The surface in question lies at the N-terminal end of YaaA, an S4 domain-containing protein from the Terrabacteria group. It takes in a β-strand, the neighboring loops and the end of a helix.

Target sequence: MQIVKIDTPYITLGQLLKVLDVIQTGGQAKWFLAEHVVKVNGEEEDRRGRKIYPQDIVEIDGLEPVRVVAD

Starting nanobody (VHH): QLQLVESGGGLVQAGGSMRLSCAASRNSDFSAMGWHRQAPGKQRELVAKISNGITILADSVKGRFTISRDNTKNTVYLQMNSLKVEDTAVYYCAAKVTGPSDWYWGQGTQVTVSS

Here is the predicted structure of the unmutated complex.
Amino acid sequence: MQIVKIDTPYITLGQLLKVLDVIQTGGQAKWFLAEHVVKVNGEEEDRRGRKIYPQDIVEIDGLEPVRVVAD
Amino acid sequence: QLQLVESGGGLVQAGGSMRLSCAASRNSDFSAMGWHRQAPGKQRELVAKISNGITILADSVKGRFTISRDNTKNTVYLQMNSLKVEDTAVYYCAAKVTGPSDWYWGQGTQVTVSS
């Protein structure tokens, strides 16, 4: 489990993928989500604009699960 | 040539505190800086990373370790509190320059936590 602390009310899934170094640019997020299974709180998600809030759990193919928390 | 220089490691008693520092040998536009560690017989693992104001922490150090960055000097710090014997490892500084680049790694500094 990785802990991601955010200092904003939320971040987008695309922003999260960049911070985790899974993609290099926001434009790559659409391709990544088309080719890999990503879940937010157990539900599959394919939108890079999905808002991720504190206490959400994000599961990404090939990575440890991520919990987002408020800073 | 860009180099990362770690300092602050050593021997500390369990329950104690220690601060690690890592300075880049020259100013660069770093998109991320952070710390990994490798205990004997284990794979290197992420401890903490800071990128664009967002902090990533390993669950095992949540509430005990804090990462911070001094952009003026291209320096990253790891404040380690409530240290445990299982925190014993070589701690490596890592940094990534903005753009298409690989991670740069420091030489590592030993942290040993004794009971």

Residues are numbered sequentially along each chain, without an antibody numbering scheme. All structures and binding outcomes here are computed predictions, and none was measured.

## Round 1: I56P/W103L

The starting nanobody had no reliably modeled position on the target, so the contacts of its Ile56 (CDR2) and Trp103 (CDR3) were unknown. Changing them to proline and leucine was computed to be unfavorable. The variant's placement was also uncertain, leaving no structural explanation.

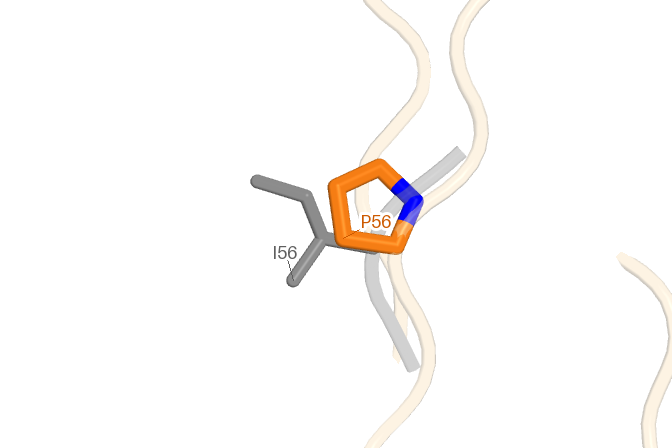
I56P, with the old binder laid onto the new pose, the old side chain gray and the new one orange; target residues, blue in other close-ups, are too distant to draw. Throughout, dashed lines are the polar contacts of just the one model drawn; the discussion ignores those that don't recur across predictions.

## Round 2: I54H

Ile54 in CDR2, with no assignable partner, became the more polar histidine. Predicted binding was essentially unchanged and the pose remained unresolved, so the starting design stayed.

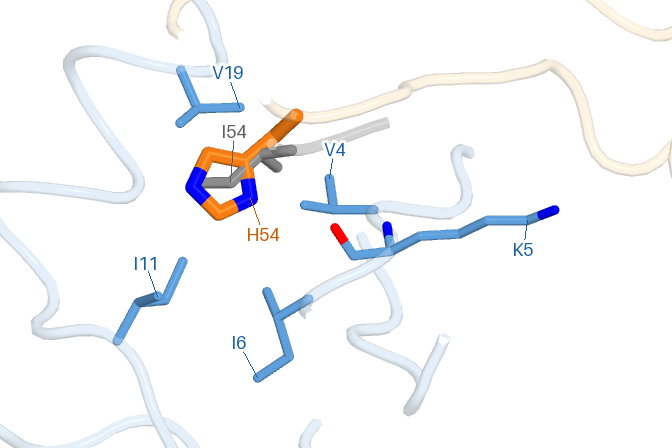
I54H beside target Val4, Lys5, Ile6, Ile11 and Val19.

## Round 3: W103R

Trp103, its contacts still unknown, was changed alone to positively charged arginine. The predicted effect was negative, and neither model was dependable enough to say why.

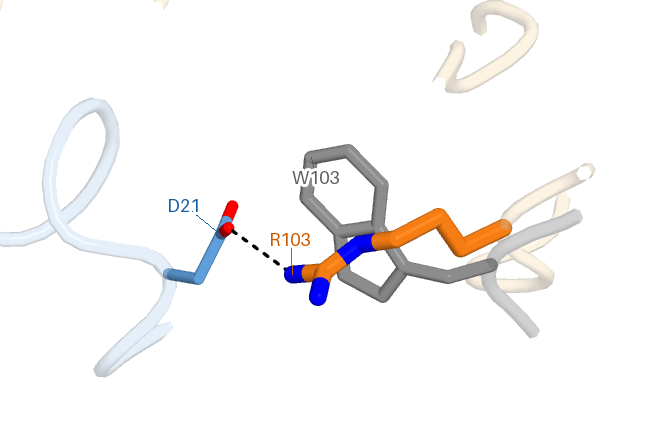
W103R beside target Asp21.

## Round 4: K49H/G53K

Histidine replaced Lys49 and lysine replaced Gly53, both CDR2 residues without established contacts. The pair was predicted to diminish binding. No trustworthy pose emerged, and the two effects could not be separated.

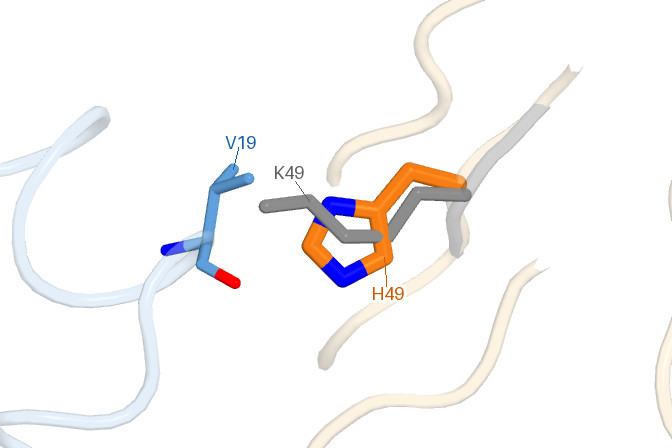
K49H near target Val19, with the old binder laid onto the new pose.

## Round 5: K49S/L57V

Lys49 and Leu57, whose partners were undetermined, were shortened to serine and valine. This variant was expected to be a weaker binder, again with no clear placement to interpret.

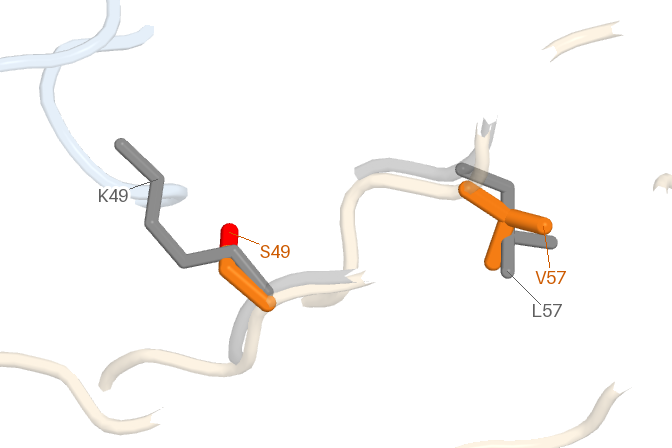
K49S/L57V, with the old binder laid onto the new pose and no target residue near enough to draw.

## Round 6: I56N/K96L

Ile56 became polar asparagine, while Lys96 in CDR3 became hydrophobic leucine. Neither original residue had defined contacts. The combination was computed to be unfavorable, and the uncertain structure offered no reason.

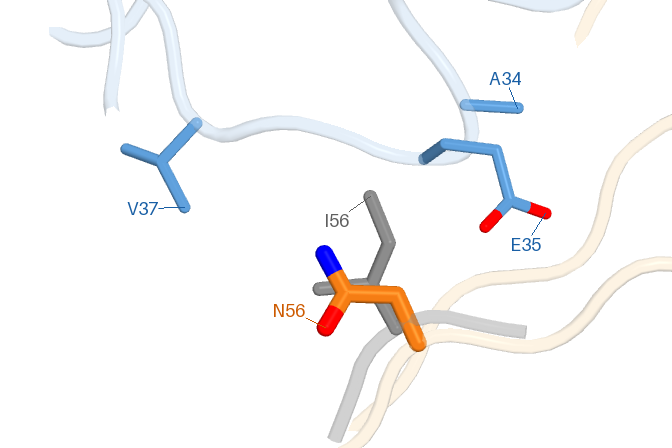
I56N near target Ala34, Glu35 and Val37, with the old binder laid onto the new pose.

## Round 7: K96H

Lys96, still without a known partner, was changed alone to histidine. This was predicted to diminish binding. Lysine's charge or reach may have mattered, but neither model could show that.

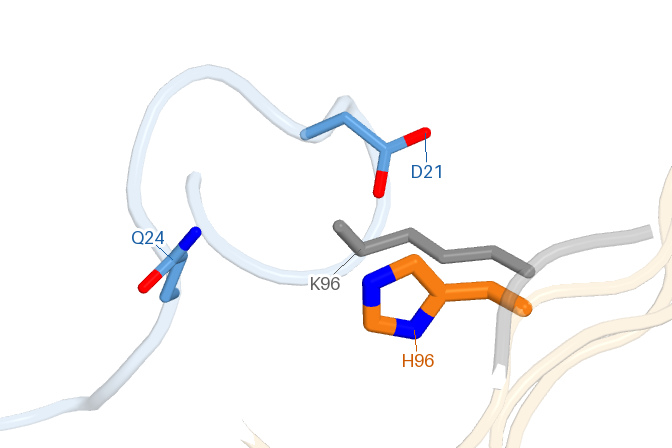
K96H beside target Asp21 and Gln24.

## Round 8: K49N/G53H

Lys49 and Gly53, their contacts unresolved, became asparagine and histidine. The predicted effect was negative and the pose stayed doubtful. Every variant lacking Lys49 had fared worse, though each also carried a second mutation.

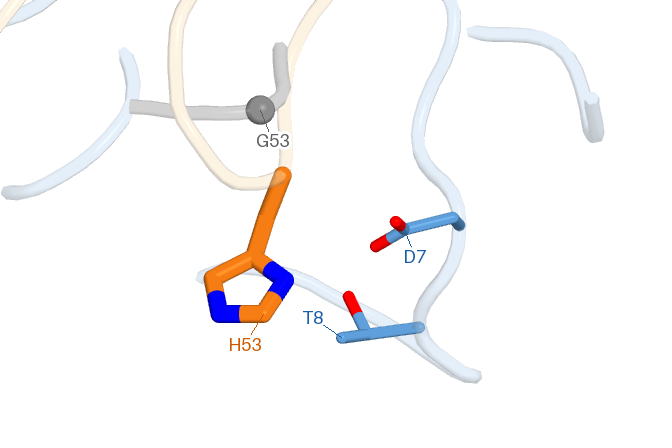
G53H beside target Asp7 and Thr8.

## Round 9: W103Y

Trp103, which had no assignable contacts in the starting design, became tyrosine, a smaller aromatic with a hydroxyl group. The mutation was predicted to boost binding greatly, and this variant became the best design so far.

The complex could now be modeled with confidence. Binder Tyr103 lay against Asp21, in a target loop, and hydrogen-bonded to it. A phenolic hydroxyl is a good donor for a carboxylate, which may have helped settle the pose, although there was no reliable earlier structure for comparison.

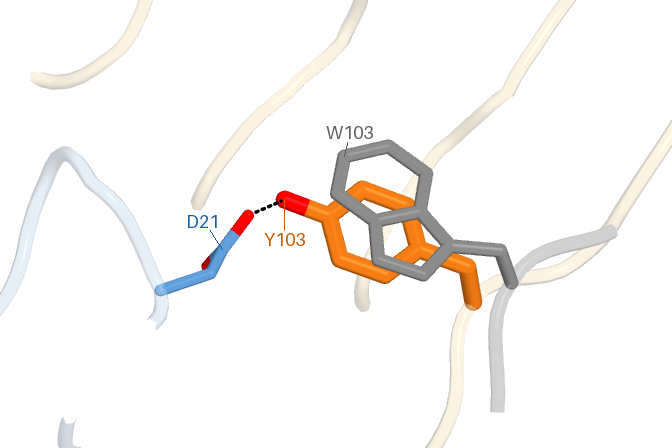
W103Y beside target Asp21.

## Round 10: N52F

Asn52 in CDR2, which made no consistent contact with the target, became phenylalanine. The change was computed to be favorable and was carried forward.

The new ring rested on Lys18 and Val19 of the target helix. Valine and the aliphatic stem of lysine both offer nonpolar surface, so covering them was the likely benefit. Nearby, binder Ser51 gained contact with Val19 and a hydrogen bond to its backbone, and binder Thr55 settled against target Lys5. Meanwhile, binder Lys49 lost its bond to the Val19 backbone, and Ile56 lost contact with target Gln2 and Leu20.

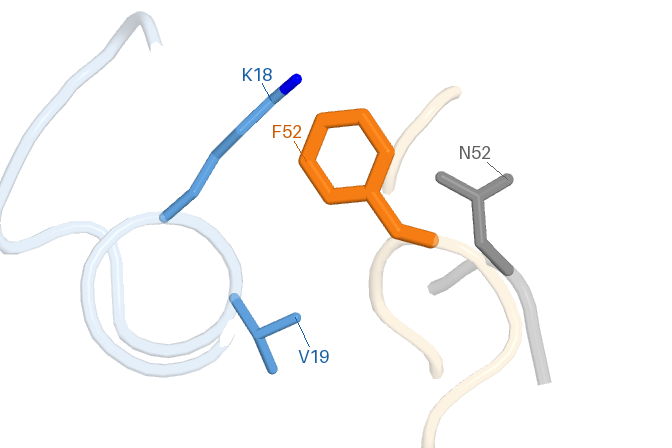
N52F beside target Lys18 and Val19.

## Round 11: I56V/A58V

Binder Ile56 sat against target Val4 and Val19, while Ala58 only grazed target Met1. With both changed to valine, the variant was expected to be a stronger binder and became the best design so far.

Val56 kept only the Val4 contact, and Val58 still just brushed Met1. However, binder Lys49 regained its hydrogen bond to the Val19 backbone, and Leu57 now leaned on target Ile3. A smaller residue at 56 may have let CDR2 seat better, but neither mutation was tested alone.

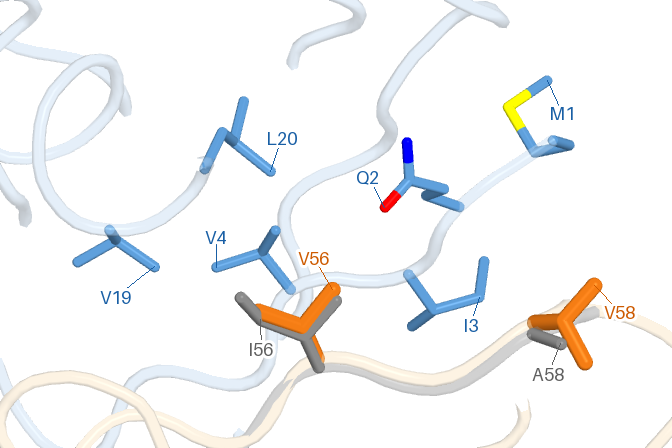
I56V/A58V with target Met1, Gln2, Ile3, Val4, Val19 and Leu20.

## Round 12: Y103W

Tyr103, which touched and hydrogen-bonded to target Asp21, was returned to tryptophan. The predicted effect was about neutral, and tyrosine stayed.

Tryptophan, whose ring NH is also a donor, made the same kinds of contact, although binder Lys49 lost its salt bridge with Asp21. The result of round 9 therefore cannot mean that tryptophan simply did not fit. Tyrosine's advantage apparently depended on the rest of the sequence, perhaps fading once CDR2 was better seated.

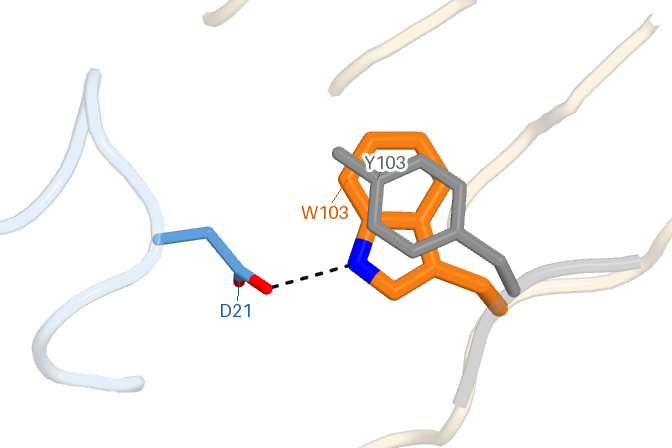
Y103W beside target Asp21.

## Round 13: V56T

Val56, in contact with target Val4, became threonine, which swaps a methyl for a hydroxyl. This was computed to be strongly unfavorable.

Thr56 had no lasting target contact, and the nanobody adopted a different pose. Since the two side chains are so similar in shape, the likely problem was placing a polar group against a nonpolar patch, where it would give up water without gaining a partner.

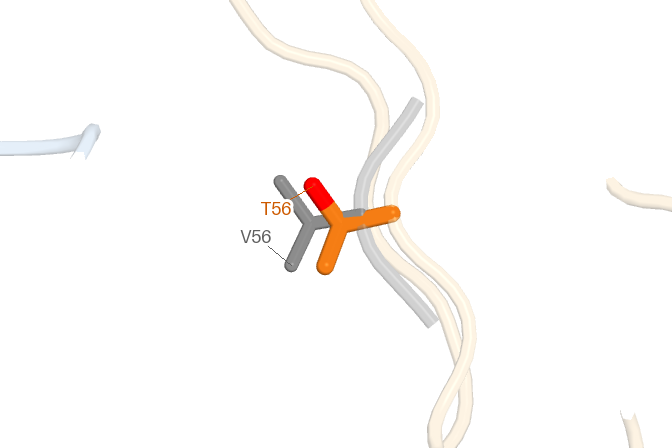
V56T, with the old binder laid onto the new pose and no target residue near enough to draw.

## Round 14: T55Y

Thr55 lay against target Lys5, and their backbones shared a hydrogen bond. Replacing it with tyrosine was predicted to diminish binding.

Tyr55 retained both interactions, so the contacts did not explain the loss. Possibly a compact, β-branched side chain suited this strand pairing better than a large ring.

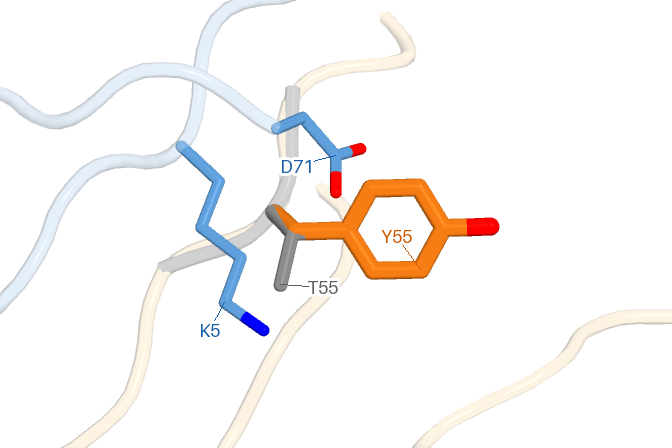
T55Y beside target Lys5 and Asp71.

## Round 15: I54L/V56I

Ile54, resting on target Val19, became leucine, and Val56, resting on target Val4, went back to isoleucine. The result was expected to be a much weaker binder.

The nanobody shifted to another pose, with Leu54 against target Val22, Phe32, His36 and Leu63, and Ile56 just skimming His36. Isoleucine at 56 had been compatible with the usual site earlier, which casts some suspicion on Leu54, but that was in a different sequence background. Even conservative swaps could evidently upset the modeled fit.

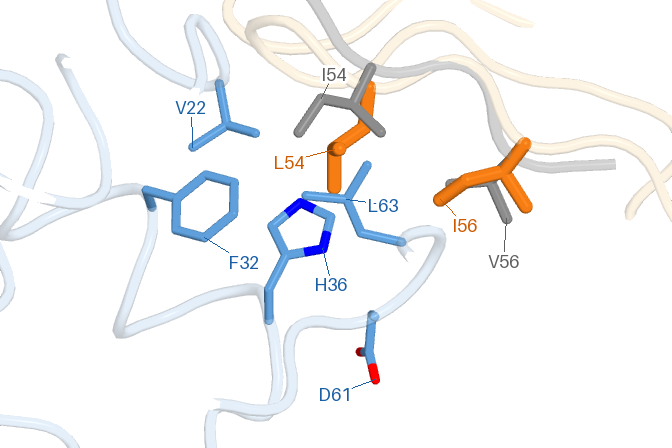
I54L/V56I near target Val22, Phe32, His36, Asp61 and Leu63, with the old binder laid onto the new pose.

## Round 16: F52S/T55S

Phe52 covered target Lys18 and Val19, and Thr55 both touched target Lys5 and paired with its backbone. When both became serine, the predicted effect was strongly negative.

Ser52 made no persistent contact, and Ser55 kept only the backbone hydrogen bond. Binder Ser51 also lost its interactions with Val19, and Leu57 came away from target Ile3. New contacts from Ile54 to target Ile6, and from Val56 to target Val19 and Leu20, did not compensate. Lost nonpolar packing was the probable cause, with each mutation's share unknown.

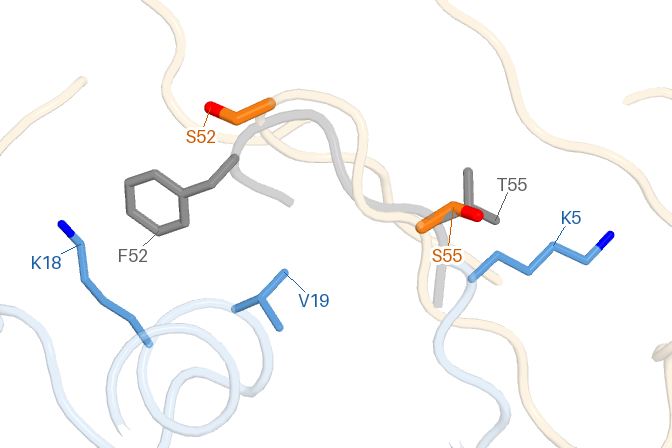
F52S/T55S beside target Lys5, Lys18 and Val19.

## Round 17: T55M/V56W

Thr55 and Val56, which lay along target Lys5 and Val4, were enlarged to methionine and tryptophan. The pair was predicted to diminish binding sharply.

The pose changed, and neither new residue held a steady contact. The added bulk, or the loss of β-branching, may have disrupted the close approach that backbone pairing requires.

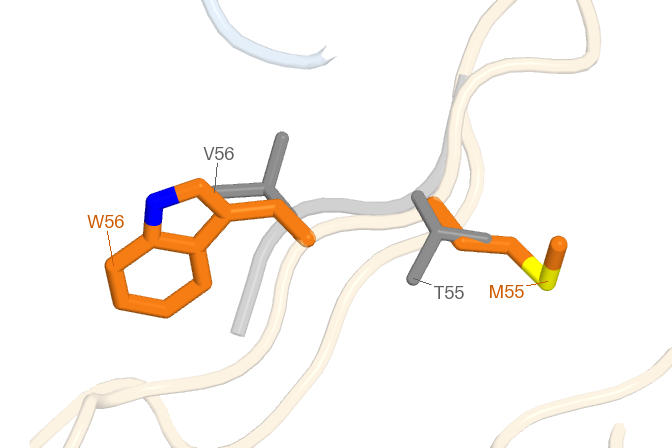
T55M/V56W, with the old binder laid onto the new pose and no target residue near enough to draw.

## Round 18: F52Y/I54F

Phe52, on target Lys18 and Val19, became tyrosine, and Ile54, touching only Val19, became phenylalanine. This was computed to be favorable, and both mutations were carried forward.

Tyr52 kept the same helix contacts, while Phe54 reached target Ile6 and Ile11 as well as Val19. Its ring thus spanned hydrophobic side chains from the strand, a loop and the helix. That broader coverage is a plausible reason for the gain, though a contribution from Tyr52 cannot be excluded.

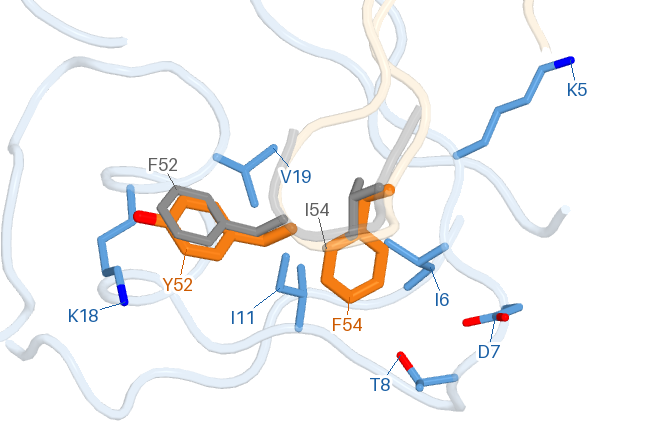
F52Y/I54F with target Lys5, Ile6, Asp7, Thr8, Ile11, Lys18 and Val19.

## Round 19: T55I

Thr55, still lying against target Lys5 and bonded to its backbone, became isoleucine. Predicted binding hardly moved, so threonine stayed.

Ile55 preserved both interactions. Since isoleucine is also β-branched but lacks a hydroxyl, shape probably mattered more here than polarity.

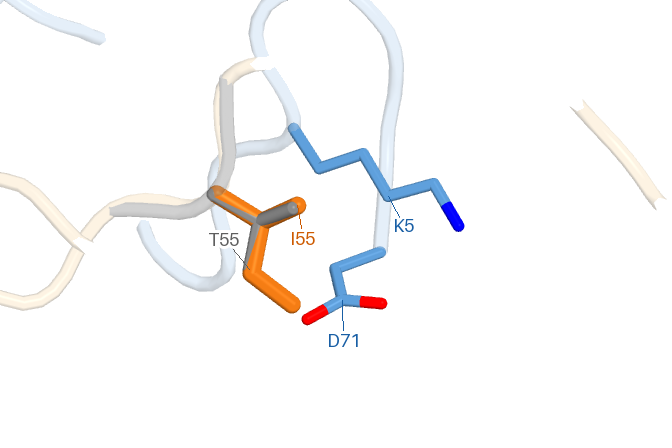
T55I beside target Lys5 and Asp71.

## The overall design and the target's preferences

The best design overall came from round 18. It differed from the start by N52Y/I54F/I56V/A58V/W103Y, had a confidently modeled interface and was expected to be a far stronger binder.

Final sequence: QLQLVESGGGLVQAGGSMRLSCAASRNSDFSAMGWHRQAPGKQRELVAKISYGFTVLVDSVKGRFTISRDNTKNTVYLQMNSLKVEDTAVYYCAAKVTGPSDYYWGQGTQVTVSS

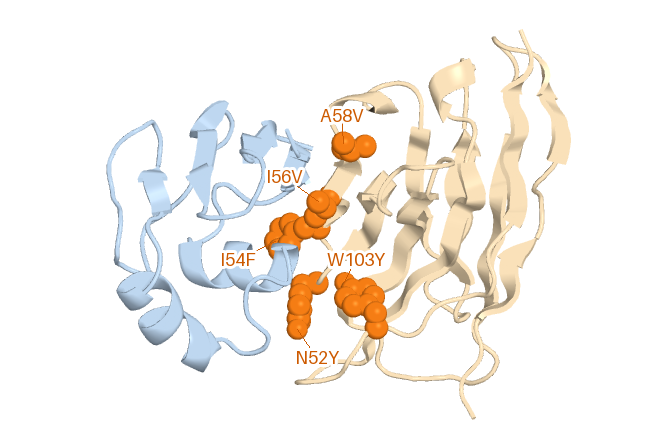
The whole final complex, with the target pale blue, the binder pale orange and the side chains that differ from the start as orange spheres.

The predictions favored a binder that runs CDR2 alongside the target's first strand. Binder Thr55, Leu57 and framework Asp59 made backbone hydrogen bonds with target Lys5, Ile3 and Met1, respectively. Within that stretch, the preferred side chains were β-branched threonine or isoleucine at 55 and a small hydrophobe, valine, at 56. Aromatic rings did best at 52, over target Lys18 and Val19, and at 54, across target Ile6, Ile11 and Val19.

Polar contacts completed the modeled interface. Binder Lys49 and Ser51 bonded to the target's Val19 backbone, Lys49 formed a salt bridge with target Asp21, and Lys96 bonded to target Gln24. At 103, the predictions favored an aromatic hydrogen-bond donor facing Asp21, with tyrosine the safer choice across backgrounds.

They argued against threonine at 56, tyrosine at 55, arginine at 103 and replacing Lys96. On the less direct evidence of paired mutations, they also discouraged removing Lys49, shrinking 52 and 55 to serine, combining Leu54 with Ile56, and crowding 55 and 56 with bulky side chains.